Substitutions in a minibinder against a GIY-YIG nuclease family protein

The target was a bacterial GIY-YIG nuclease family protein: MEIRQVLECFAGEFGGIASKFHIRQLKVNEAATCSESYVANPGVYVFWKPNAVVKVGRHLTNARKRALEHIGANTGGTMADLVGLEEARLLLFSVIDPADRHWVAAVEIYLEFKLSPEVRSARLG

The starting design was a minibinder of 72 residues: GRPEVERLVARLVRELRAEGFSPVNIRFIAPLAREFLEAGPRYRLVKATVIALLADSDELRMRVRDFTRRNQ

In silico complex, binder last:
């Protein structure tokens, strides 16, 4: 799965409301120090490495913070390894307005289903 | 369009009541469900999303509060 295909999955289902989101692609090892807009907003995070989506998740106040907690906790036994992988990316699908955070839940559920991440969420209904 | 969305909202409300969600919470979530259905996501995704929202009381309170502020 290429990053372009991840972005296409989002656009295909949510294109009508894509303007509510700001999408940022970060190197995993640089994510903690990024000062760019919206990284600390509600959002969906997608951990990617070459040819694989590793994890999809969400946080309703601070997507970057929650994403980095998974690295620190080594979620799934593998996520801490992403720090040493130069090609690893963190995608943040952040709502521009926090009042749109209900869309974060919809996006996370869809992407978890569609991308089949290596580390699965227990939230699937 | 709009009549079709209203039928799906009514279906969703009935199913949520049958699953034991409170009428007050369903009343607050129904406008969000309508917003989802109008924007294009399919019914099954909308229902799963709404159930996830209703199952987390802190998330539900936060989202209902945000939605209410936006629509005041």
């Amino acid at each position: 799965m290429e990053i372009r295909q991840v972005l296409e999955c989002f656009a295909g289902e949510f294109g009508g409301i894509a303007s509510k989101f700001h999408i940022r692609q970060l190197k995993v090892n640089e994510a903690a120090t990024c000062s760019e807009s919206y990284v600390a907003n509600p959002g969906v995070y997608v951990f990617w490495k070459p040819n694989a989506v590793v994890k999809v998740g969400r946080h309703l106040t601070n997507a970057r913070k929650r994403a980095l907690e998974h690295i620190g906790a080594n979620t799934g036994g593998t996520m801490a390894d992403l720090v040493g992988l130069e090609e690893a990316r963190l995608l943040l699908f952040s709502v521009i307005d926090p009042a749109d955070r209900h869309w974060v839940a919809a996006v996370e559920i869809y992407l978890e289903f569609k991308l089949s991440p290596e580390v699965r969420s227990a939230r699937l209904g | 369009g709009r009549p079709e969305v209203e039928r799906l909202v009514a279906r969703l409300v009935r199913e949520l009541r049958a699953e034991g969600f409170s009428p007050v919470n369903i009343r607050f979530i129904a406008p969000l469900a309508r917003e989802f259905l109008e924007a294009g996501p399919r019914y099954r995704l909308v229902k799963a999303t709404v159930i996830a929202l209703l199952a987390d009381s802190d998330e539900l309170r936060m989202r209902v509060r945000d939605f209410t502020r936006r629509n005041q």

Every structure and outcome described here came from a model's prediction, and none was measured in an experiment.

1. The first design carried L53F, in the binder's third helix, where the leucine had rested against target A105. The substitution was predicted to diminish binding, and the starting design remained the parent. The variant could not be placed on the target with confidence. In this parent, a rigid aromatic ring may have been harder to accommodate than leucine.

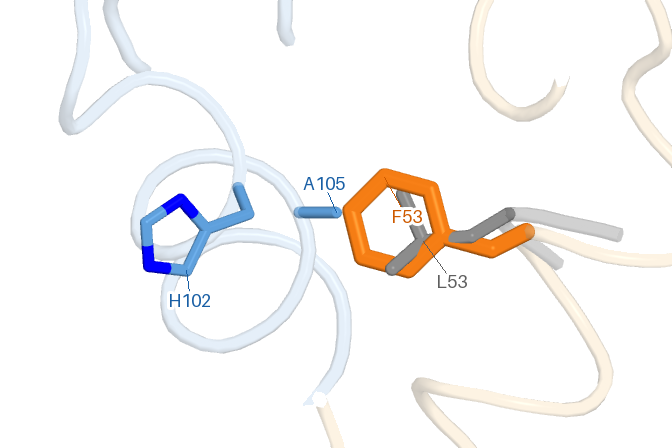
Binder L53F is shown with target H102 and A105, with the old side chain in gray, the new one in orange and the target's residues in blue. The close-ups each come from a single predicted structure, whose polar contacts are dashed; only those that persist from model to model count as bonds in the text.

2. E35A changed a glutamate in the binder's second helix that hydrogen-bonded to target H102 and W103, leaned on H102 and lay near the like charge of D100. Predicted binding was greatly diminished, and the glutamate was kept. No reliable pose emerged. Alanine's methyl group cannot form hydrogen bonds, so their loss was a likely cause.

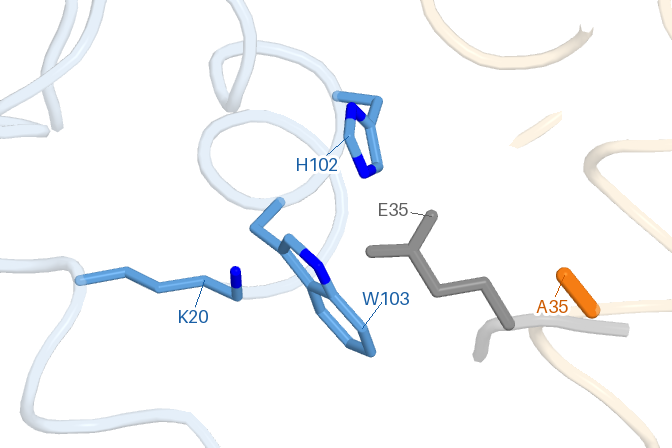
Binder E35A is shown with target K20, H102 and W103.

3. In the binder's fourth helix, E59D shortened a glutamate that lay against target L60. This was predicted to diminish binding sharply, so the parent stood. The variant's position on the target was uncertain. Aspartate keeps the charge with one methylene fewer, which suggested that reach, or glutamate's greater preference for helices, mattered here.

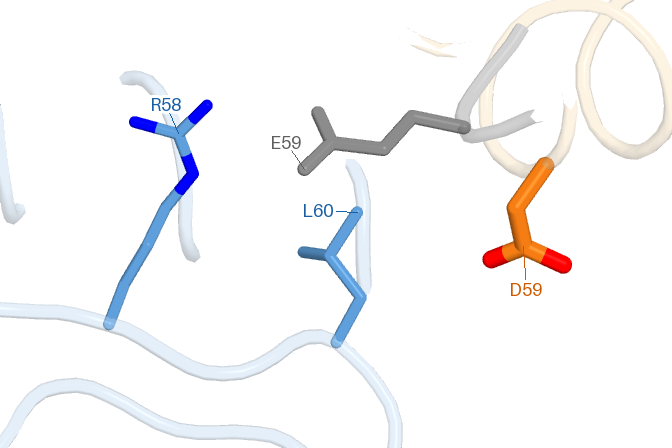
Binder E59D, laid onto the parent's pose, is shown with target R58 and L60.

4. L32I exchanged a second-helix leucine, which touched target H102, for its isomer. A large boost in binding was predicted, and this design became the parent. The isoleucine touched the same histidine, so the contacts alone did not explain the gain. Branching closer to the backbone may have given a better fit against the ring.

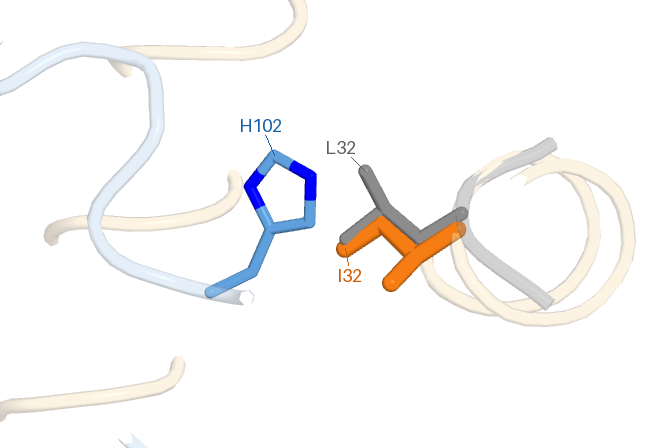
Binder L32I is shown beside target H102.

5. With I32 in place, E35D shortened the binder glutamate that pressed on target H102, hydrogen-bonded to H102 and W103, and sat near D100. The substitution was predicted to diminish binding and was dropped. Aspartate kept the hydrogen bonds and was no longer close to target D100, but it lost the packing against H102. The extra methylene probably supplied a useful contact with that ring.

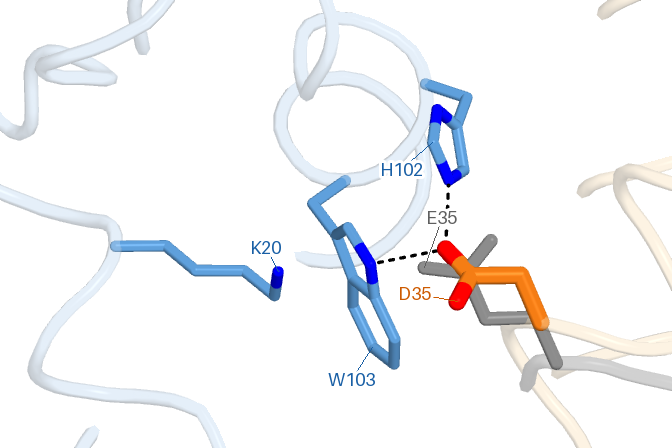
Binder E35D is shown with target K20, H102 and W103.

6. E35Y put an aromatic ring in place of the same glutamate, the hydrogen-bonding partner of target H102 and W103. Binding was predicted to be greatly diminished, and the parent was retained. The modelling gave no dependable arrangement of the complex. Tyrosine can form hydrogen bonds, but its hydroxyl sits at the far end of a bulky ring and probably could not stand in for the carboxylate.

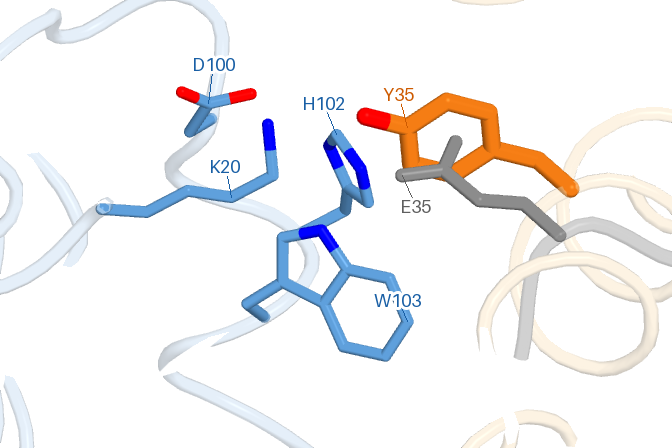
Binder E35Y is shown with target K20, D100, H102 and W103.

7. One step along the second helix, F36G removed a binder side chain that nestled against target H102, W103 and A106. The substitution diminished predicted binding severely and was discarded. No pose could be trusted. Glycine likely left a gap where the ring had been, and its flexibility may also have loosened the helix.

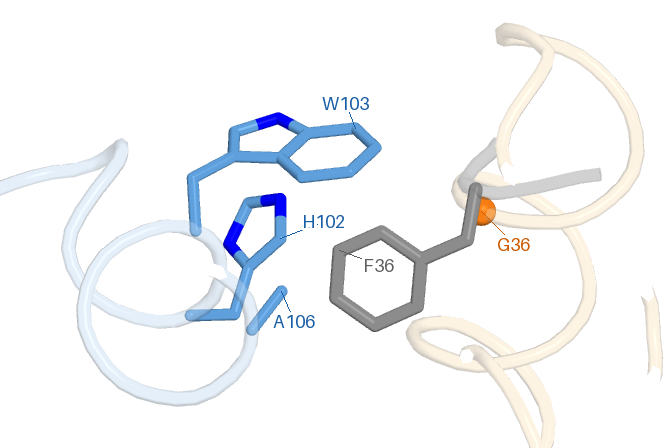
Binder F36G is shown with target H102, W103 and A106.

8. F36Y added a hydroxyl to that phenylalanine, whose ring met target H102, W103 and A106. The prediction was for much diminished binding, so F36 stayed. Again the binder had no clear placement. The site may have lacked room for the hydroxyl, or buried it without a hydrogen-bonding partner. Taken with the glycine result, this suggested a need for close nonpolar packing.

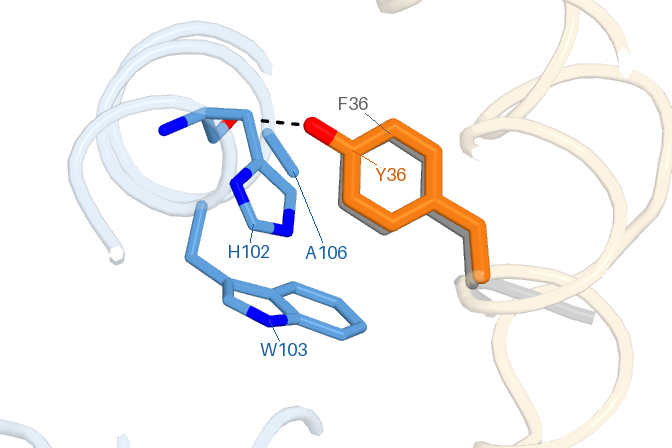
Binder F36Y is shown with target H102, W103 and A106.

9. Near the end of the binder's second helix, A39P replaced an alanine that touched target W103. It was predicted to diminish binding greatly and was not carried forward. The bound arrangement was unresolved. Proline lacks the backbone amide hydrogen that a helix uses for hydrogen bonding, so it may have distorted the turn facing the tryptophan.

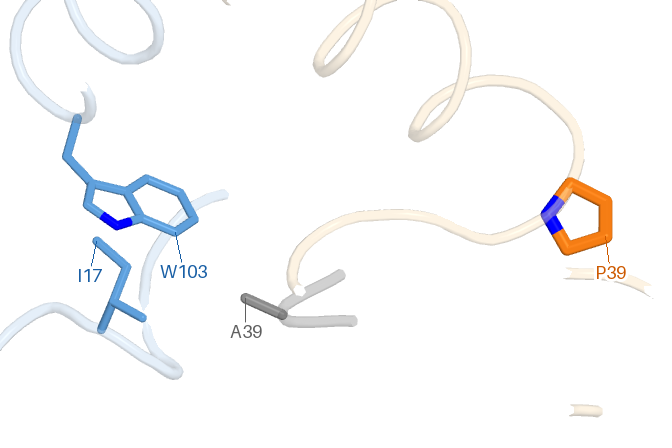
Binder A39P, laid onto the parent's pose, is shown with target I17 and W103.

10. E59P altered the fourth-helix glutamate, which in the current parent formed a salt bridge with target R58 as well as touching L60. Predicted binding was steeply diminished, leaving the parent in place. There was no convincing pose to inspect. Proline removed the charge and may have bent the helix. Since aspartate had also fared poorly, the position seemed to suit a long acidic residue that sits comfortably in a helix.

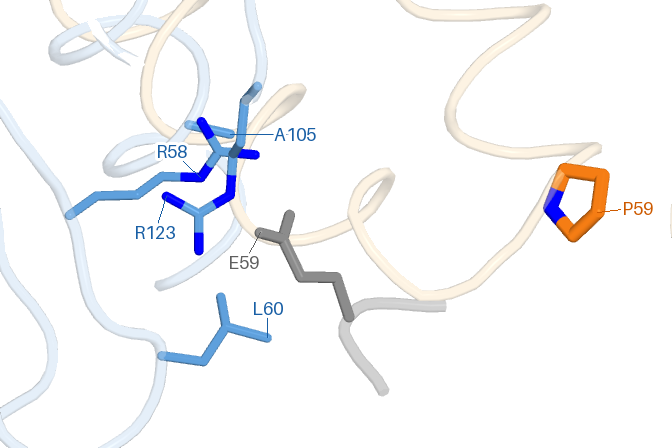
Binder E59P, laid onto the parent's pose, is shown with target R58, L60, A105 and R123.

11. In the binder's third helix, A52S added a hydroxyl to an alanine that only grazed target R58 and I109. This was predicted to boost binding, and S52 joined I32 in the parent. The serine hydrogen-bonded to target R58, while binder A48 gained a contact with target I109. A small polar group probably suited the arginine's guanidinium better than a methyl had.

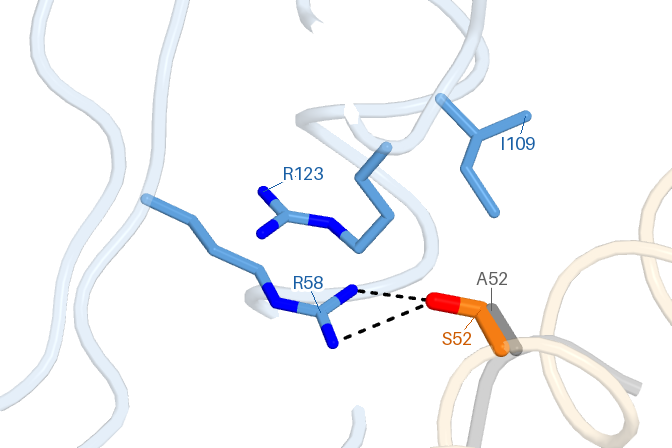
Binder A52S is shown with target R58, I109 and R123.

12. E35D was tried on this new parent, where the glutamate still lay against target H102, hydrogen-bonded to H102 and W103, and sat near D100. It was predicted to diminish binding, and E35 was kept. As before, the hydrogen bonds survived and the packing on the histidine did not. Binder R70 gained a contact with target A99 and a salt bridge with D100, while approaching the like charge of K20. These changes apparently did not make up for the shorter side chain.

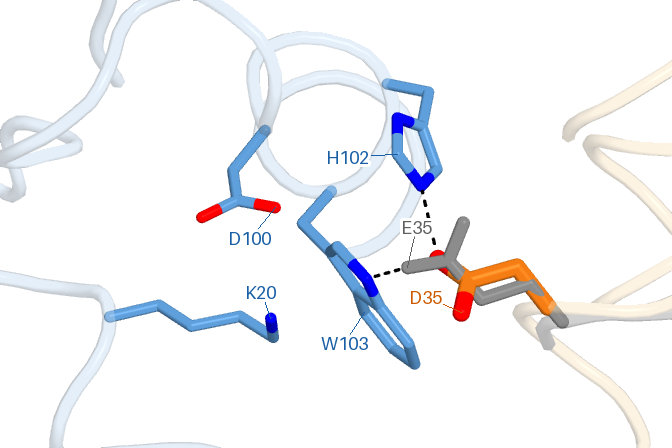
Binder E35D is shown with target K20, D100, H102 and W103.

13. M62E placed a negative charge in the fourth helix, at a methionine that just brushed target T61. Predicted binding was essentially unchanged, and the parent kept its methionine. The glutamate found no lasting partner on the target. With little contact lost and none gained, the position seemed peripheral in this parent.

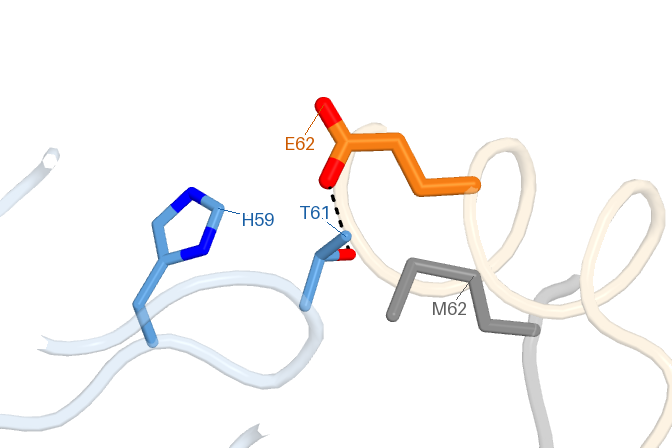
Binder M62E is shown with target H59 and T61, with the parent laid onto the new pose.

14. R63V changed the next binder residue, an arginine that had touched target H102 in the starting design but had no consistent target contact in the parent. The substitution was predicted to boost binding greatly and was carried forward. Valine settled against target R101 and H102. Binder F67 also came to touch target H102, and binder R70 met target A99. Binder E35 was no longer near the like charge of target D100, although binder R65 now lay near that of target R101, and binder A48 lost its contact with target I109. A compact nonpolar side chain probably fitted beside target R101 better than a long, positive one, and the surrounding shifts may have contributed.

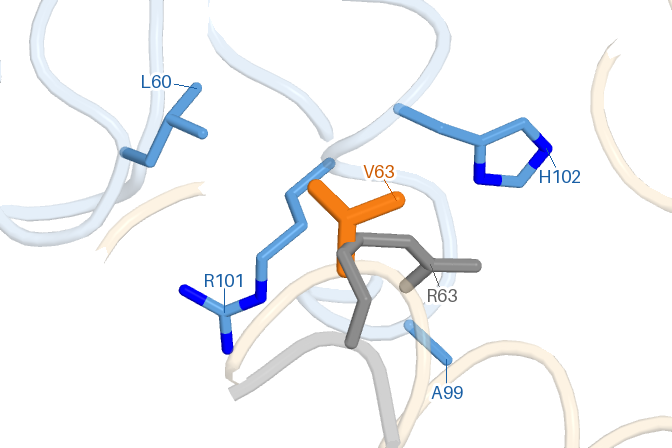
Binder R63V is shown with target L60, A99, R101 and H102.

15. F36M swapped the second-helix ring that lay against target H102, W103 and A106 for a flexible, sulfur-containing chain. Binding was predicted to hold about level, and the parent did not change. Methionine reached the same target residues. Set beside glycine and tyrosine, it suggested that the position needed nonpolar bulk that fitted the site, whether aromatic or not.

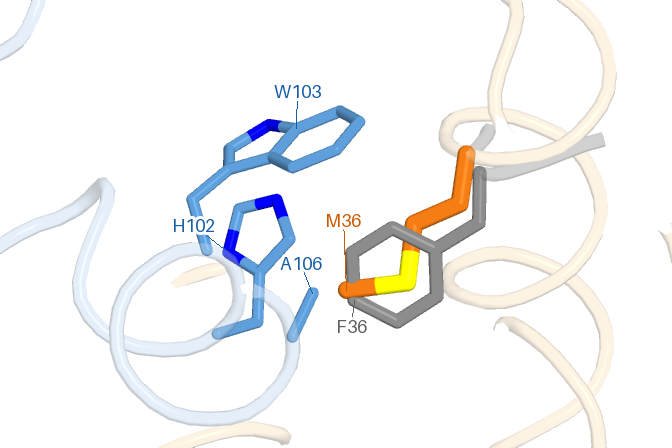
Binder F36M is shown with target H102, W103 and A106.

16. L53F was made in the parent carrying I32, S52 and V63, where the leucine still touched target A105. It left predicted binding about the same and was not adopted. Phenylalanine kept that contact and also reached target H102, while binder L45 lost its contact with target E13. The gain and loss may have cancelled. Because the same substitution had set back the starting design, its effect appeared to depend on the rest of the binder.

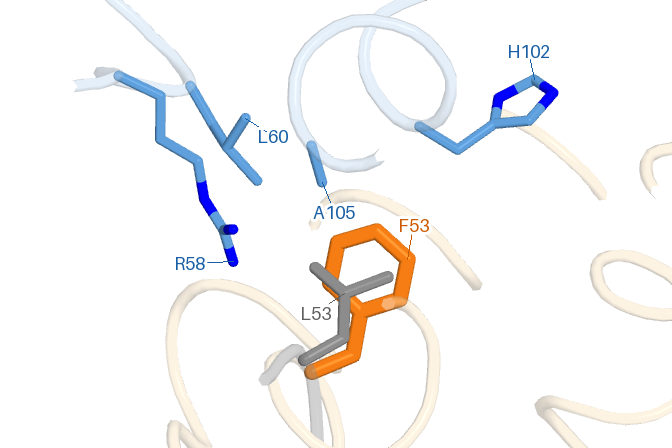
Binder L53F is shown with target R58, L60, H102 and A105.

The best overall was design 14, whose substitutions L32I, A52S and R63V were together predicted to boost binding greatly over the start, with a confidently modelled interface. Its sequence was: GRPEVERLVARLVRELRAEGFSPVNIRFIAPIAREFLEAGPRYRLVKATVISLLADSDELRMVVRDFTRRNQ

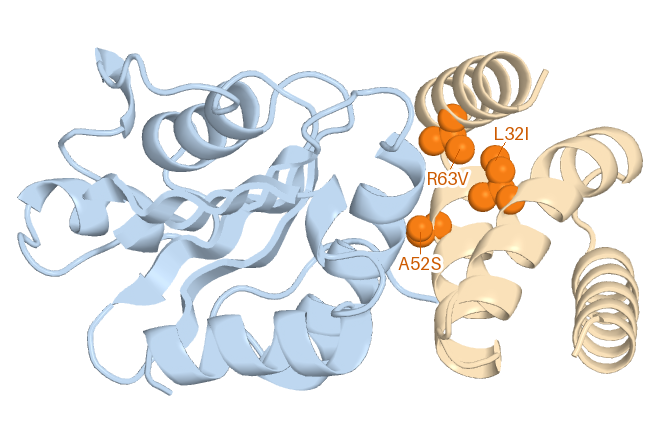
The whole final complex is shown with the target in pale blue, the binder in pale orange and the side chains changed by L32I, A52S and R63V as orange spheres.

The predictions favored a binder that gathered around target H102 and W103 and followed their helix through A105 and A106. On the binder's second helix, this meant isoleucine over leucine at 32, a glutamate at 35 long enough both to hydrogen-bond and to pack, and a sizeable nonpolar residue, phenylalanine or methionine, at 36. Binder A39 and P41 added contacts with target W103. Binder L45 and T49 extended the interface along the target helix, though neither they nor P41 were varied.

Toward target R58, the predictions favored a small hydrogen-bonding serine at binder position 52 and a salt-bridging glutamate at 59. Against target R101 and H102, they favored a compact valine over arginine at binder position 63. Leucine was the safer choice at binder position 53, and 62 tolerated a negative charge. The binder changes to avoid were shortening the glutamates at 35 and 59, placing tyrosine at 35 or 36, removing the side chain at 36, and putting proline into the helices at 39 or 59.